# An antibody Fv against a bacterial virulence factor domain

The surface covered by this antibody Fv lay across several strands, a helix and the neighbouring loops of a bacterial virulence factor domain-containing protein. It mixed methionines and aromatic side chains with charged groups and backbone available for hydrogen bonding.

Target sequence: MATYQILYWGHLPMRVRATDINGQKYAELSPRFMEAMNRASKLHGMDGTVMFRWGPPQEREGTAEEVLAQVIKELDEKFPDEIPLTPPEE

Starting Fv: VH: QVQLVQSGAEVKKPGASVKLSCKASGYTFKNQVIHWVRQAPGQSLEWLGWIHLKYPWKQYSQKFQDRVTITRDTSARTSYMELSSLRSGDTAVYFCARPRPGGKHFPFAYWGKGTLVTVSS VL: DIQMTQSPDSLAVSLGERATINCKSSQSLYEDWFGKNLLAWYQQKPGQPPKVLIYWASNRASGVPDRFSASGSGTDFTLTISSLQAADVAVYYCHQSGLTEWTFGQGTKVEIK

Computed backbone of the complex, before any changes:
Amino acid sequence: MATYQILYWGHLPMRVRATDINGQKYAELSPRFMEAMNRASKLHGMDGTVMFRWGPPQEREGTAEEVLAQVIKELDEKFPDEIPLTPPEE
Amino acid sequence: QVQLVQSGAEVKKPGASVKLSCKASGYTFKNQVIHWVRQAPGQSLEWLGWIHLKYPWKQYSQKFQDRVTITRDTSARTSYMELSSLRSGDTAVYFCARPRPGGKHFPFAYWGKGTLVTVSS
Amino acid sequence: DIQMTQSPDSLAVSLGERATINCKSSQSLYEDWFGKNLLAWYQQKPGQPPKVLIYWASNRASGVPDRFSASGSGTDFTLTISSLQAADVAVYYCHQSGLTEWTFGQGTKVEIK
Repeated sequence: MATYQILYWGHLPMRVRATDINGQKYAELSPRFMEAMNRASKLHGMDGTVMFRWGPPQEREGTAEEVLAQVIKELDEKFPDEIPLTPPEE
Repeated sequence: QVQLVQSGAEVKKPGASVKLSCKASGYTFKNQVIHWVRQAPGQSLEWLGWIHLKYPWKQYSQKFQDRVTITRDTSARTSYMELSSLRSGDTAVYFCARPRPGGKHFPFAYWGKGTLVTVSS
Repeated sequence: DIQMTQSPDSLAVSLGERATINCKSSQSLYEDWFGKNLLAWYQQKPGQPPKVLIYWASNRASGVPDRFSASGSGTDFTLTISSLQAADVAVYYCHQSGLTEWTFGQGTKVEIK
């Protein structure tokens, strides 16, 4: 059992952290997410650091490392190869 | 100069709802996140949630998520906070606040004056 | 949810003397993405909203007198007023101002002895 959280910049997942009895580990999303964040910030004139937030903690069976790999894959699959620079409409 | 202008005091009965407003004025579109925070008399501050005034980004406090709804009117540069199923423990001053623009400061640098909500039977 | 506990709950200090307020978090506030402890200190006077004094555990906000200083890392943080003045009578709050649930300490009331 591990607890994980997703670090968002606006609508973009940037990093995942997961914690189990052995400690906390991190994994980053693919570079296309960082590139999208930089383009969105420039295009929209957004203040970069105020858009960062950790999502709510969630629990999942597995080690921290296993949960990181699963969550990173799921998040990556949710986004098209060309990431939208505006959040999806509700 | 950044100002957060909040709606006036409210008196409510238990079980009712209240909807408060917070309008951002001055230069505001570079710093478009509004946080809602409350303070009961003689008590500490409690964070309720935040909303982005332009995009559909928001987060609610886990404690309040079943009773709080935060919305926005982008053209009016206004956030609204609605708290339902009111009880006497919800009597508080409700603030809106936002971080400083320019990015490296996460504390709430700008605060509204607050709106007193009194819940009494 | 991160719990923030301040000590003491109230503090009486003579004018010109040192006031020290402690804050402890239930989890580390260090965010390696930023290389910072995401902890802030606020001053609140009656009938006013809070005013930020310190960000990132130790950085004074603009316009804050240098008699205010702060230190700490991880889970343990300290706010110090080196020479208390009448204008410093207020309630002080620590606040985990980071990227998760935004929680405040219960406050420390500072008074003149």

Residues were numbered sequentially along each chain, without an antibody numbering scheme. Every structure and outcome came from computation, and none from an assay. Each mutant was built from and compared with the best design so far, called the baseline.

## CDR-H2 and the target's loops

The predicted effect of heavy-chain Y55N with W57A was a large decrease in binding. Tyr55 had hydrogen-bonded to the target's His44 and lain against Met46 and Pro87, while Trp57 had covered Gly10, His11, Met46, Met51 and Pro87. The mutant could not be placed reliably. Removing both rings probably left too little surface to cover this patch, although their separate shares were unknown.

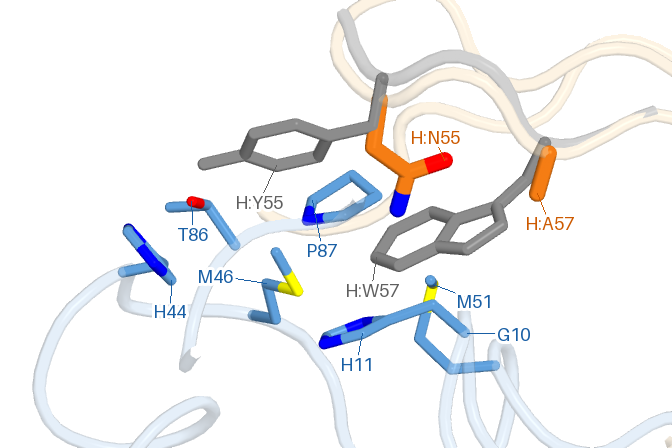
Heavy-chain Y55N and W57A overlaid on the earlier pose near target His44, Met46, Met51 and Pro87, with old side chains gray, new ones orange and target residues blue. In every panel, a dashed line is a polar contact in that particular model; the discussion ignores those that don't recur across predictions.

The heavy-chain H52Y and G103S variant was predicted to lose affinity. His52 had rested on the target's Met51, and the backbone of Gly103 had hydrogen-bonded to Thr49. Both replacements added bulk and may have crowded these contacts, but the new binding geometry was too uncertain to tell.

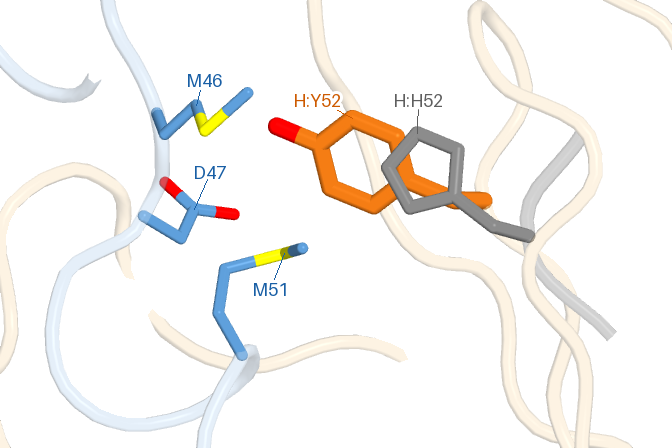
Heavy-chain H52Y beside target Met46, Asp47 and Met51.

Versus the baseline, heavy-chain W57Y was predicted to bind better. Tyrosine gave up the target's Met46 but kept Gly10, His11, Met51 and Pro87, and added a hydrogen bond to His11. Elsewhere, heavy-chain His52 left Met51, and light-chain Glu31 lost its salt bridge to the target's Arg17. A ring that could both pack and reach a polar partner apparently outweighed those losses. This mutant became the baseline.

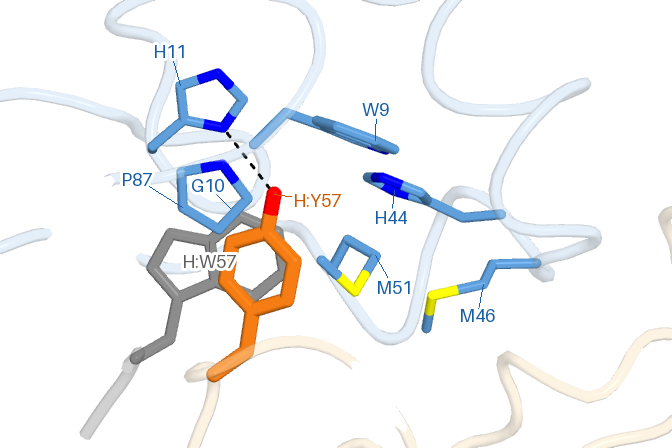
Heavy-chain W57Y among target Gly10, His11, Met46, Met51 and Pro87.

For heavy-chain Y57V with light-chain E31L and F34M, computed binding fell sharply. Valine lacked the ring and hydroxyl of Tyr57, and leucine could not reproduce the hydrogen bond from Glu31 to the target's Trp54. Methionine replaced a ring that had lain on Thr49 and Phe52. No dependable pose emerged, and any of these changes could have contributed.

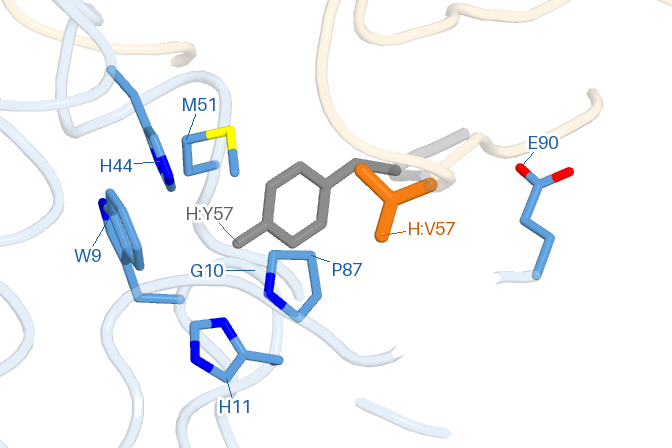
Heavy-chain Y57V overlaid on the earlier pose near target Gly10, His11, Met51 and Pro87.

## The rim around target His44 and Asp47

The heavy-chain N31Q and K58S variant was expected to lose affinity. Asn31 had packed against the target's His44, whereas the longer glutamine only grazed Gly45. Lys58 had brushed Glu90, and serine found no lasting partner. Heavy-chain His52 regained Met51, but this apparently did not offset the poorer fit at the rim or the loss of a positive charge near a glutamate.

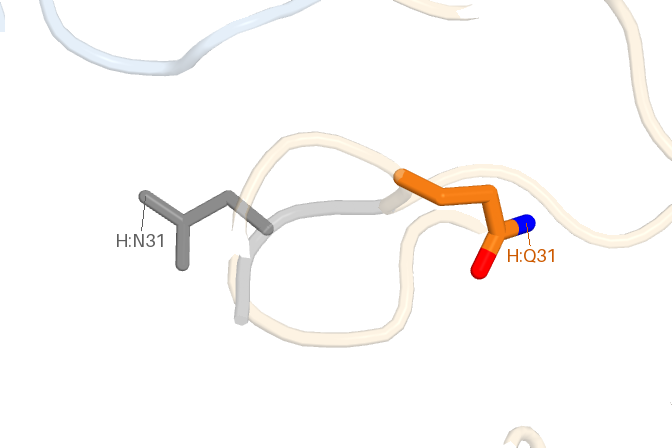
Heavy-chain N31Q, with the old binder overlaid on the new pose and no target residue near enough to be drawn.

Against the baseline, heavy-chain N31H with G103H was predicted to bind about equally well. His31 met the target's His44 as asparagine had, and His103 skimmed Asp47 as glycine had. Heavy-chain Tyr55 lost contact with Thr86. Both positions seemed to have room for a ring without profiting from it, and the baseline stayed unchanged.

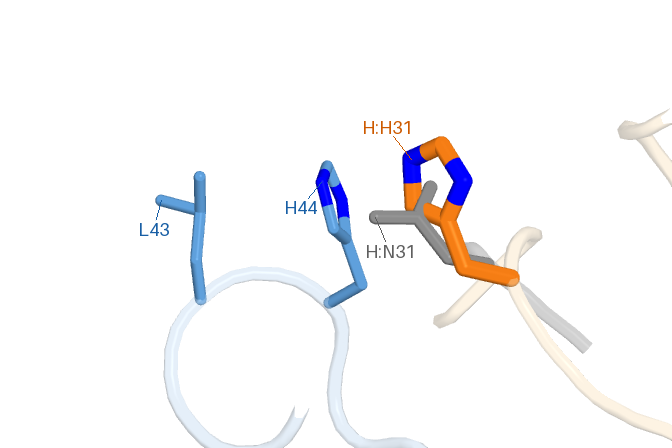
Heavy-chain N31H beside target Leu43 and His44.

## CDR-L3 and the strand bearing target Phe52

The modelled change for heavy-chain G103E with light-chain L99K was a large drop in binding. Leu99 had lain along the target's Phe52, Arg53 and Trp54, sharing a backbone hydrogen bond with Trp54. Lysine would have brought positive charge near Arg53, and Glu103 negative charge near Asp47. Repulsion was plausible at either site, but there was no trustworthy pose to confirm it.

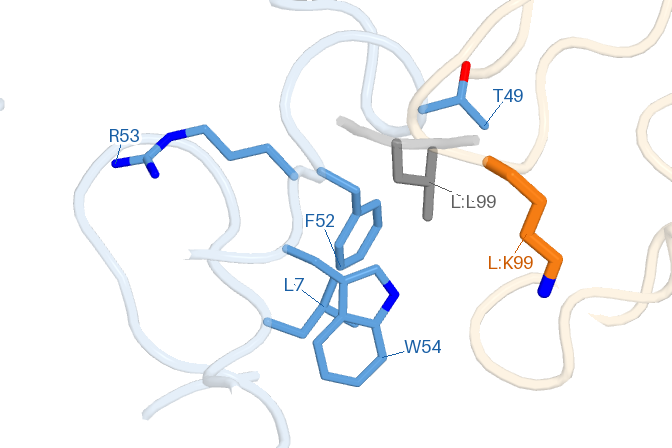
Light-chain L99K near target Phe52, Arg53 and Trp54.

The variant combining heavy-chain Y57E and R100Y with light-chain L99I was predicted to lose much of its affinity, and its placement was uncertain. Glutamate put a charge where Tyr57 had covered the target's Met51 and Pro87. Arg100, which had just reached Asp47, gave way to a neutral ring. Isoleucine kept position 99 hydrophobic but branched closer to the backbone that paired with Trp54. These effects could not be separated.

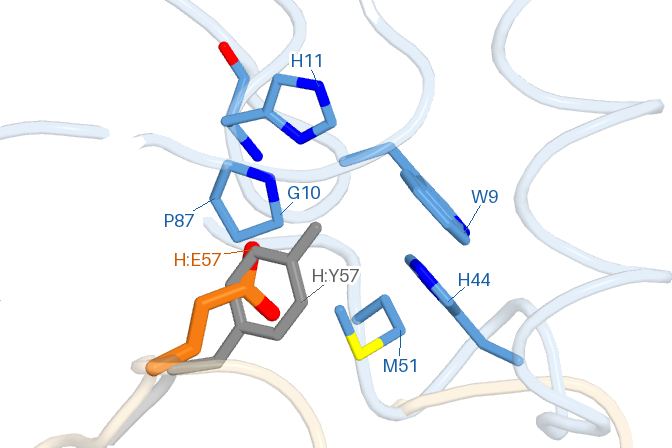
Heavy-chain Y57E overlaid on the earlier pose near target Gly10, His11, Met51 and Pro87.

## The heavy chain along target Leu43 to Val50

Relative to the baseline, heavy-chain F29L, H52N and Y55G together were computed to bind worse. Neither residue at position 29 held the target. Asn52 kept the histidine's contact with the target's Met46 and added a hydrogen bond to the His44 backbone, while heavy-chain Gln32 and Lys54 bonded to the backbone of Gly45 and Leu43. However, Gly55 scarcely reached His44, where tyrosine had covered both His44 and Thr86, and heavy-chain Tyr57 stopped packing against His11. The new hydrogen bonds apparently did not repay the lost aromatic packing.

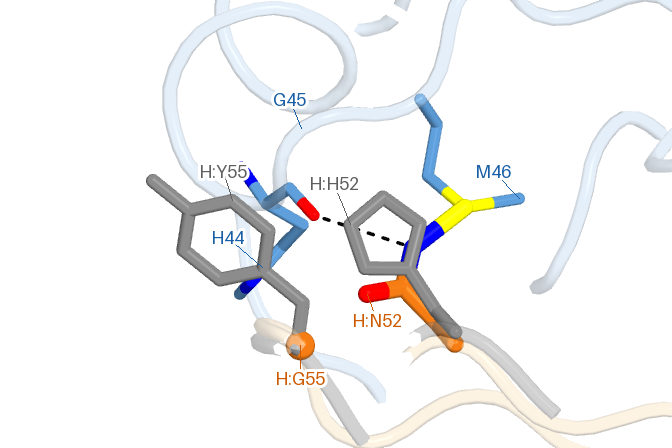
Heavy-chain H52N and Y55G near target His44, Gly45 and Met46, with the old binder overlaid on the new pose.

Predicted binding decreased for heavy-chain H52N with H105G. This time Asn52 made no persistent contact in place of the histidine's with target Met46. His105 had packed against the target's Thr49 and hydrogen-bonded to its side chain and backbone, whereas glycine made only a glancing contact. Losing that hold on Thr49 was a likely contributor.

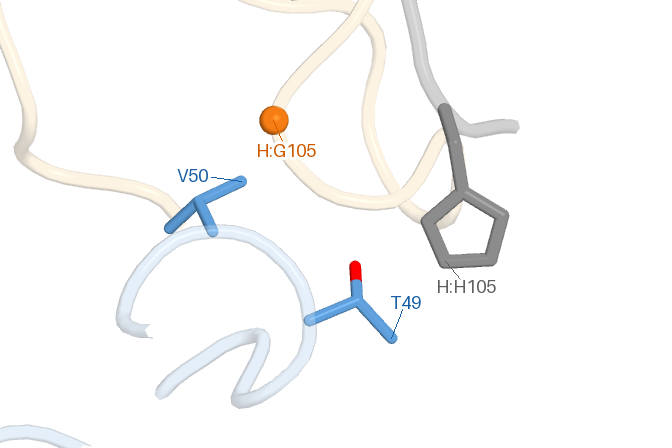
Heavy-chain H105G near target Thr49 and Val50, with the old binder overlaid on the new pose.

The heavy-chain N31Y and H35I variant was predicted to gain affinity. Tyr31 traded the asparagine's packing on target His44 for light contact with His44, Gly45 and Met46. His35 had grazed Val50, and isoleucine had no consistent partner. The contacts did not explain the gain. Both mutations entered the baseline.

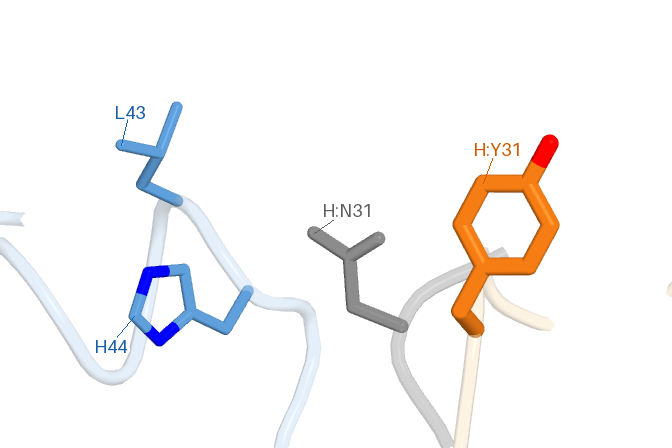
Heavy-chain N31Y beside target Leu43 and His44.

## Both chains around target Thr49 to Arg53

Versus that baseline, heavy-chain Y31N and Y57W with light-chain G98L were expected to bind better. The pose shifted, and the restored Asn31 settled on the target's Met46. Trp57 lacked the tyrosine's hydrogen bond to His11 and its contact with His44, but packed against Gly10, His11, Met51, Arg53 and Pro87. Heavy-chain Trp50 gained Arg53 and a hydrogen bond to the Val50 backbone, and Lys30 reached His44. Heavy-chain Tyr55 left His44 and Thr86, and Pro56 left Pro87.

Light-chain position 98 had no stable target contact before or after, so any effect there was presumably indirect. No single mutation could be credited, and all three were carried forward.

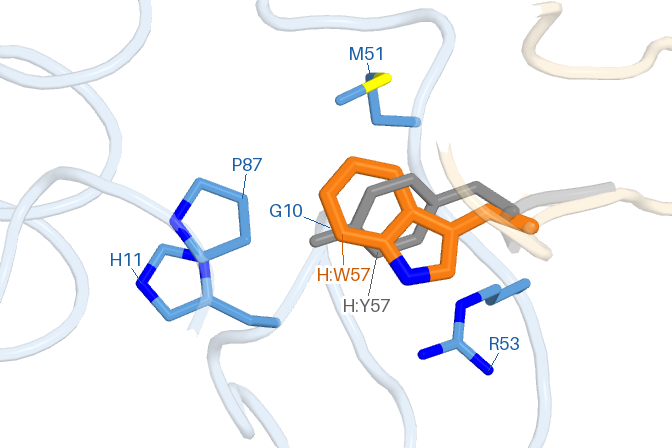
Heavy-chain Y57W among target Gly10, His11, Met51, Arg53 and Pro87, with the old binder overlaid on the new pose.

The computed effect of heavy-chain V33T with light-chain F34N was an increase in binding. The pose moved again. Val33 had rested on the target's Val50, whereas threonine, similar in shape but bearing a hydroxyl, hydrogen-bonded to the Thr49 backbone and packed against Met51. Heavy-chain Ile35 and Pro99 also closed on Met51, and Trp57 reached Val50.

Asn34 kept none of the phenylalanine's contacts with the target's Met37, Gly48, Thr49 and Phe52. Heavy-chain Trp50 also released Val50, and Asn31 left Met46. Closer enclosure of Met51 may have outweighed these losses. The pair joined the baseline.

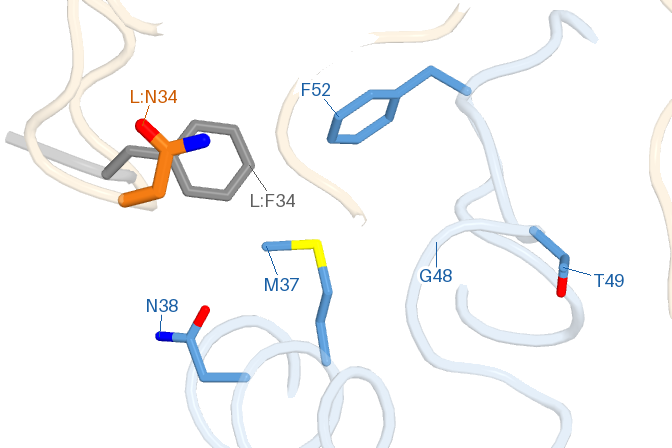
Light-chain F34N near target Met37, Asn38, Gly48, Thr49 and Phe52.

The heavy-chain W57Y variant of this baseline was predicted to lose affinity heavily. Tyrosine kept the target's Gly10, Arg53 and Pro87 and exchanged Val50 for Met51, but made no hydrogen bond to His11. Heavy-chain Thr33 lost its bond to Thr49, and both it and Ile35 came off Met51. New contacts from heavy-chain Thr33 and Trp50 to Val50, and from His52 to Met51, did not compensate. The mutation that had helped earlier thus seemed to unsettle the shifted pose.

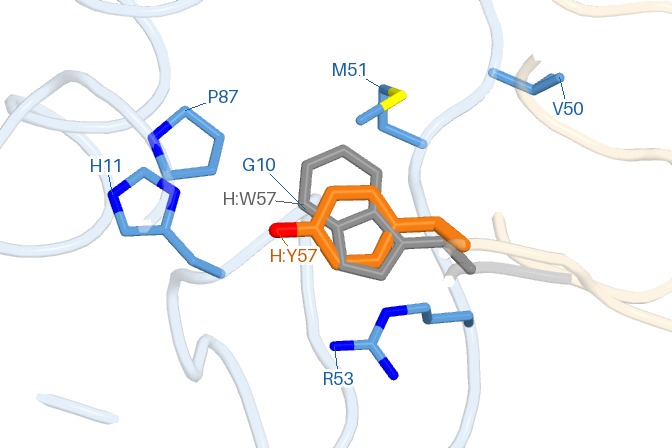
Heavy-chain W57Y among target Gly10, Val50, Met51, Arg53 and Pro87.

Compared with the baseline, heavy-chain W57E with light-chain L99F was predicted to bind far worse. Glutamate might have paired with the target's Arg53, but could hardly replace an indole spread over Gly10, Val50 and Pro87. Phenylalanine may also have been too bulky where Leu99 met the target's Phe52. Without a reliable pose, both explanations remained tentative.

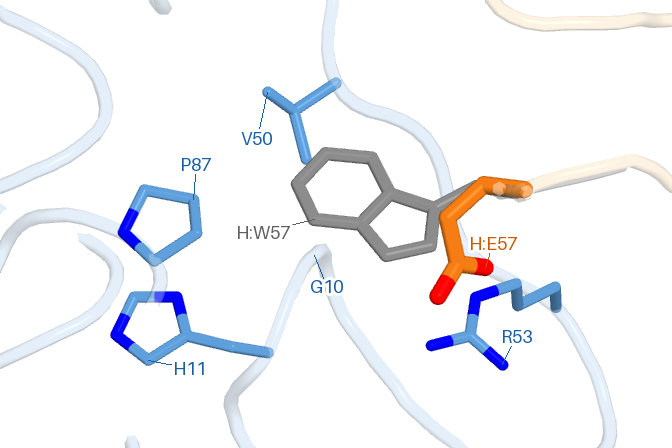
Heavy-chain W57E overlaid on the earlier pose near target Gly10, Val50, Arg53 and Pro87.

## The interface as a whole

The best design carried heavy-chain V33T and H35I and light-chain F34N and G98L, with heavy-chain Asn31 and Trp57 restored. It was predicted to bind far better than the starting Fv, through a confidently modelled interface.

Final Fv: VH: QVQLVQSGAEVKKPGASVKLSCKASGYTFKNQTIIWVRQAPGQSLEWLGWIHLKYPWKQYSQKFQDRVTITRDTSARTSYMELSSLRSGDTAVYFCARPRPGGKHFPFAYWGKGTLVTVSS VL: DIQMTQSPDSLAVSLGERATINCKSSQSLYEDWNGKNLLAWYQQKPGQPPKVLIYWASNRASGVPDRFSASGSGTDFTLTISSLQAADVAVYYCHQSLLTEWTFGQGTKVEIK

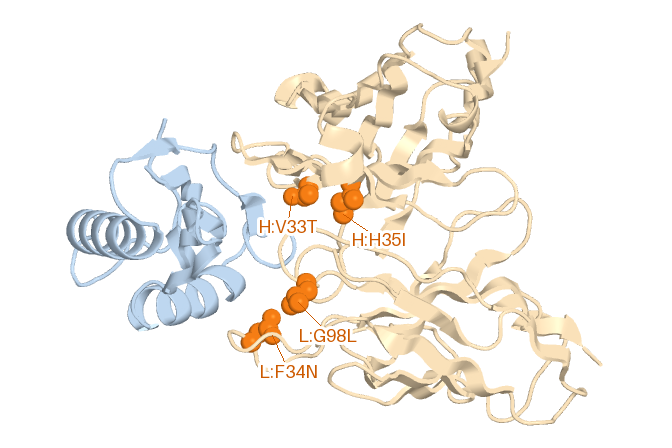
The final complex, with the target pale blue, the binder pale orange and side chains that differ from the start shown as orange spheres.

The predictions favored enclosing the target's Met51 with largely nonpolar surface, supplied by heavy-chain Thr33, Ile35, Trp50 and Pro99 and light-chain Trp102. Beside this cluster, small heavy-chain residues made hydrogen bonds: Thr33 to the Thr49 backbone and Gly102 to Asp47. Heavy-chain position 57 called for an aromatic ring over Gly10 and Pro87, with tyrosine preferred in the early pose and tryptophan in the final one.

On the light chain, Trp33 covered the target's Leu7, Met14, Arg15, Met34, Met37 and Phe52, although its importance was never tested by mutation. Leu99 and Thr100 lay against Phe52, and Thr100 hydrogen-bonded to Trp54.

The predictions disfavored every mutant with a small or acidic residue at heavy-chain 57, without the ring at heavy-chain 55, or with a replacement for heavy-chain His52 or light-chain Leu99. Those changes always came with others, so the warnings applied most firmly to the combinations tried.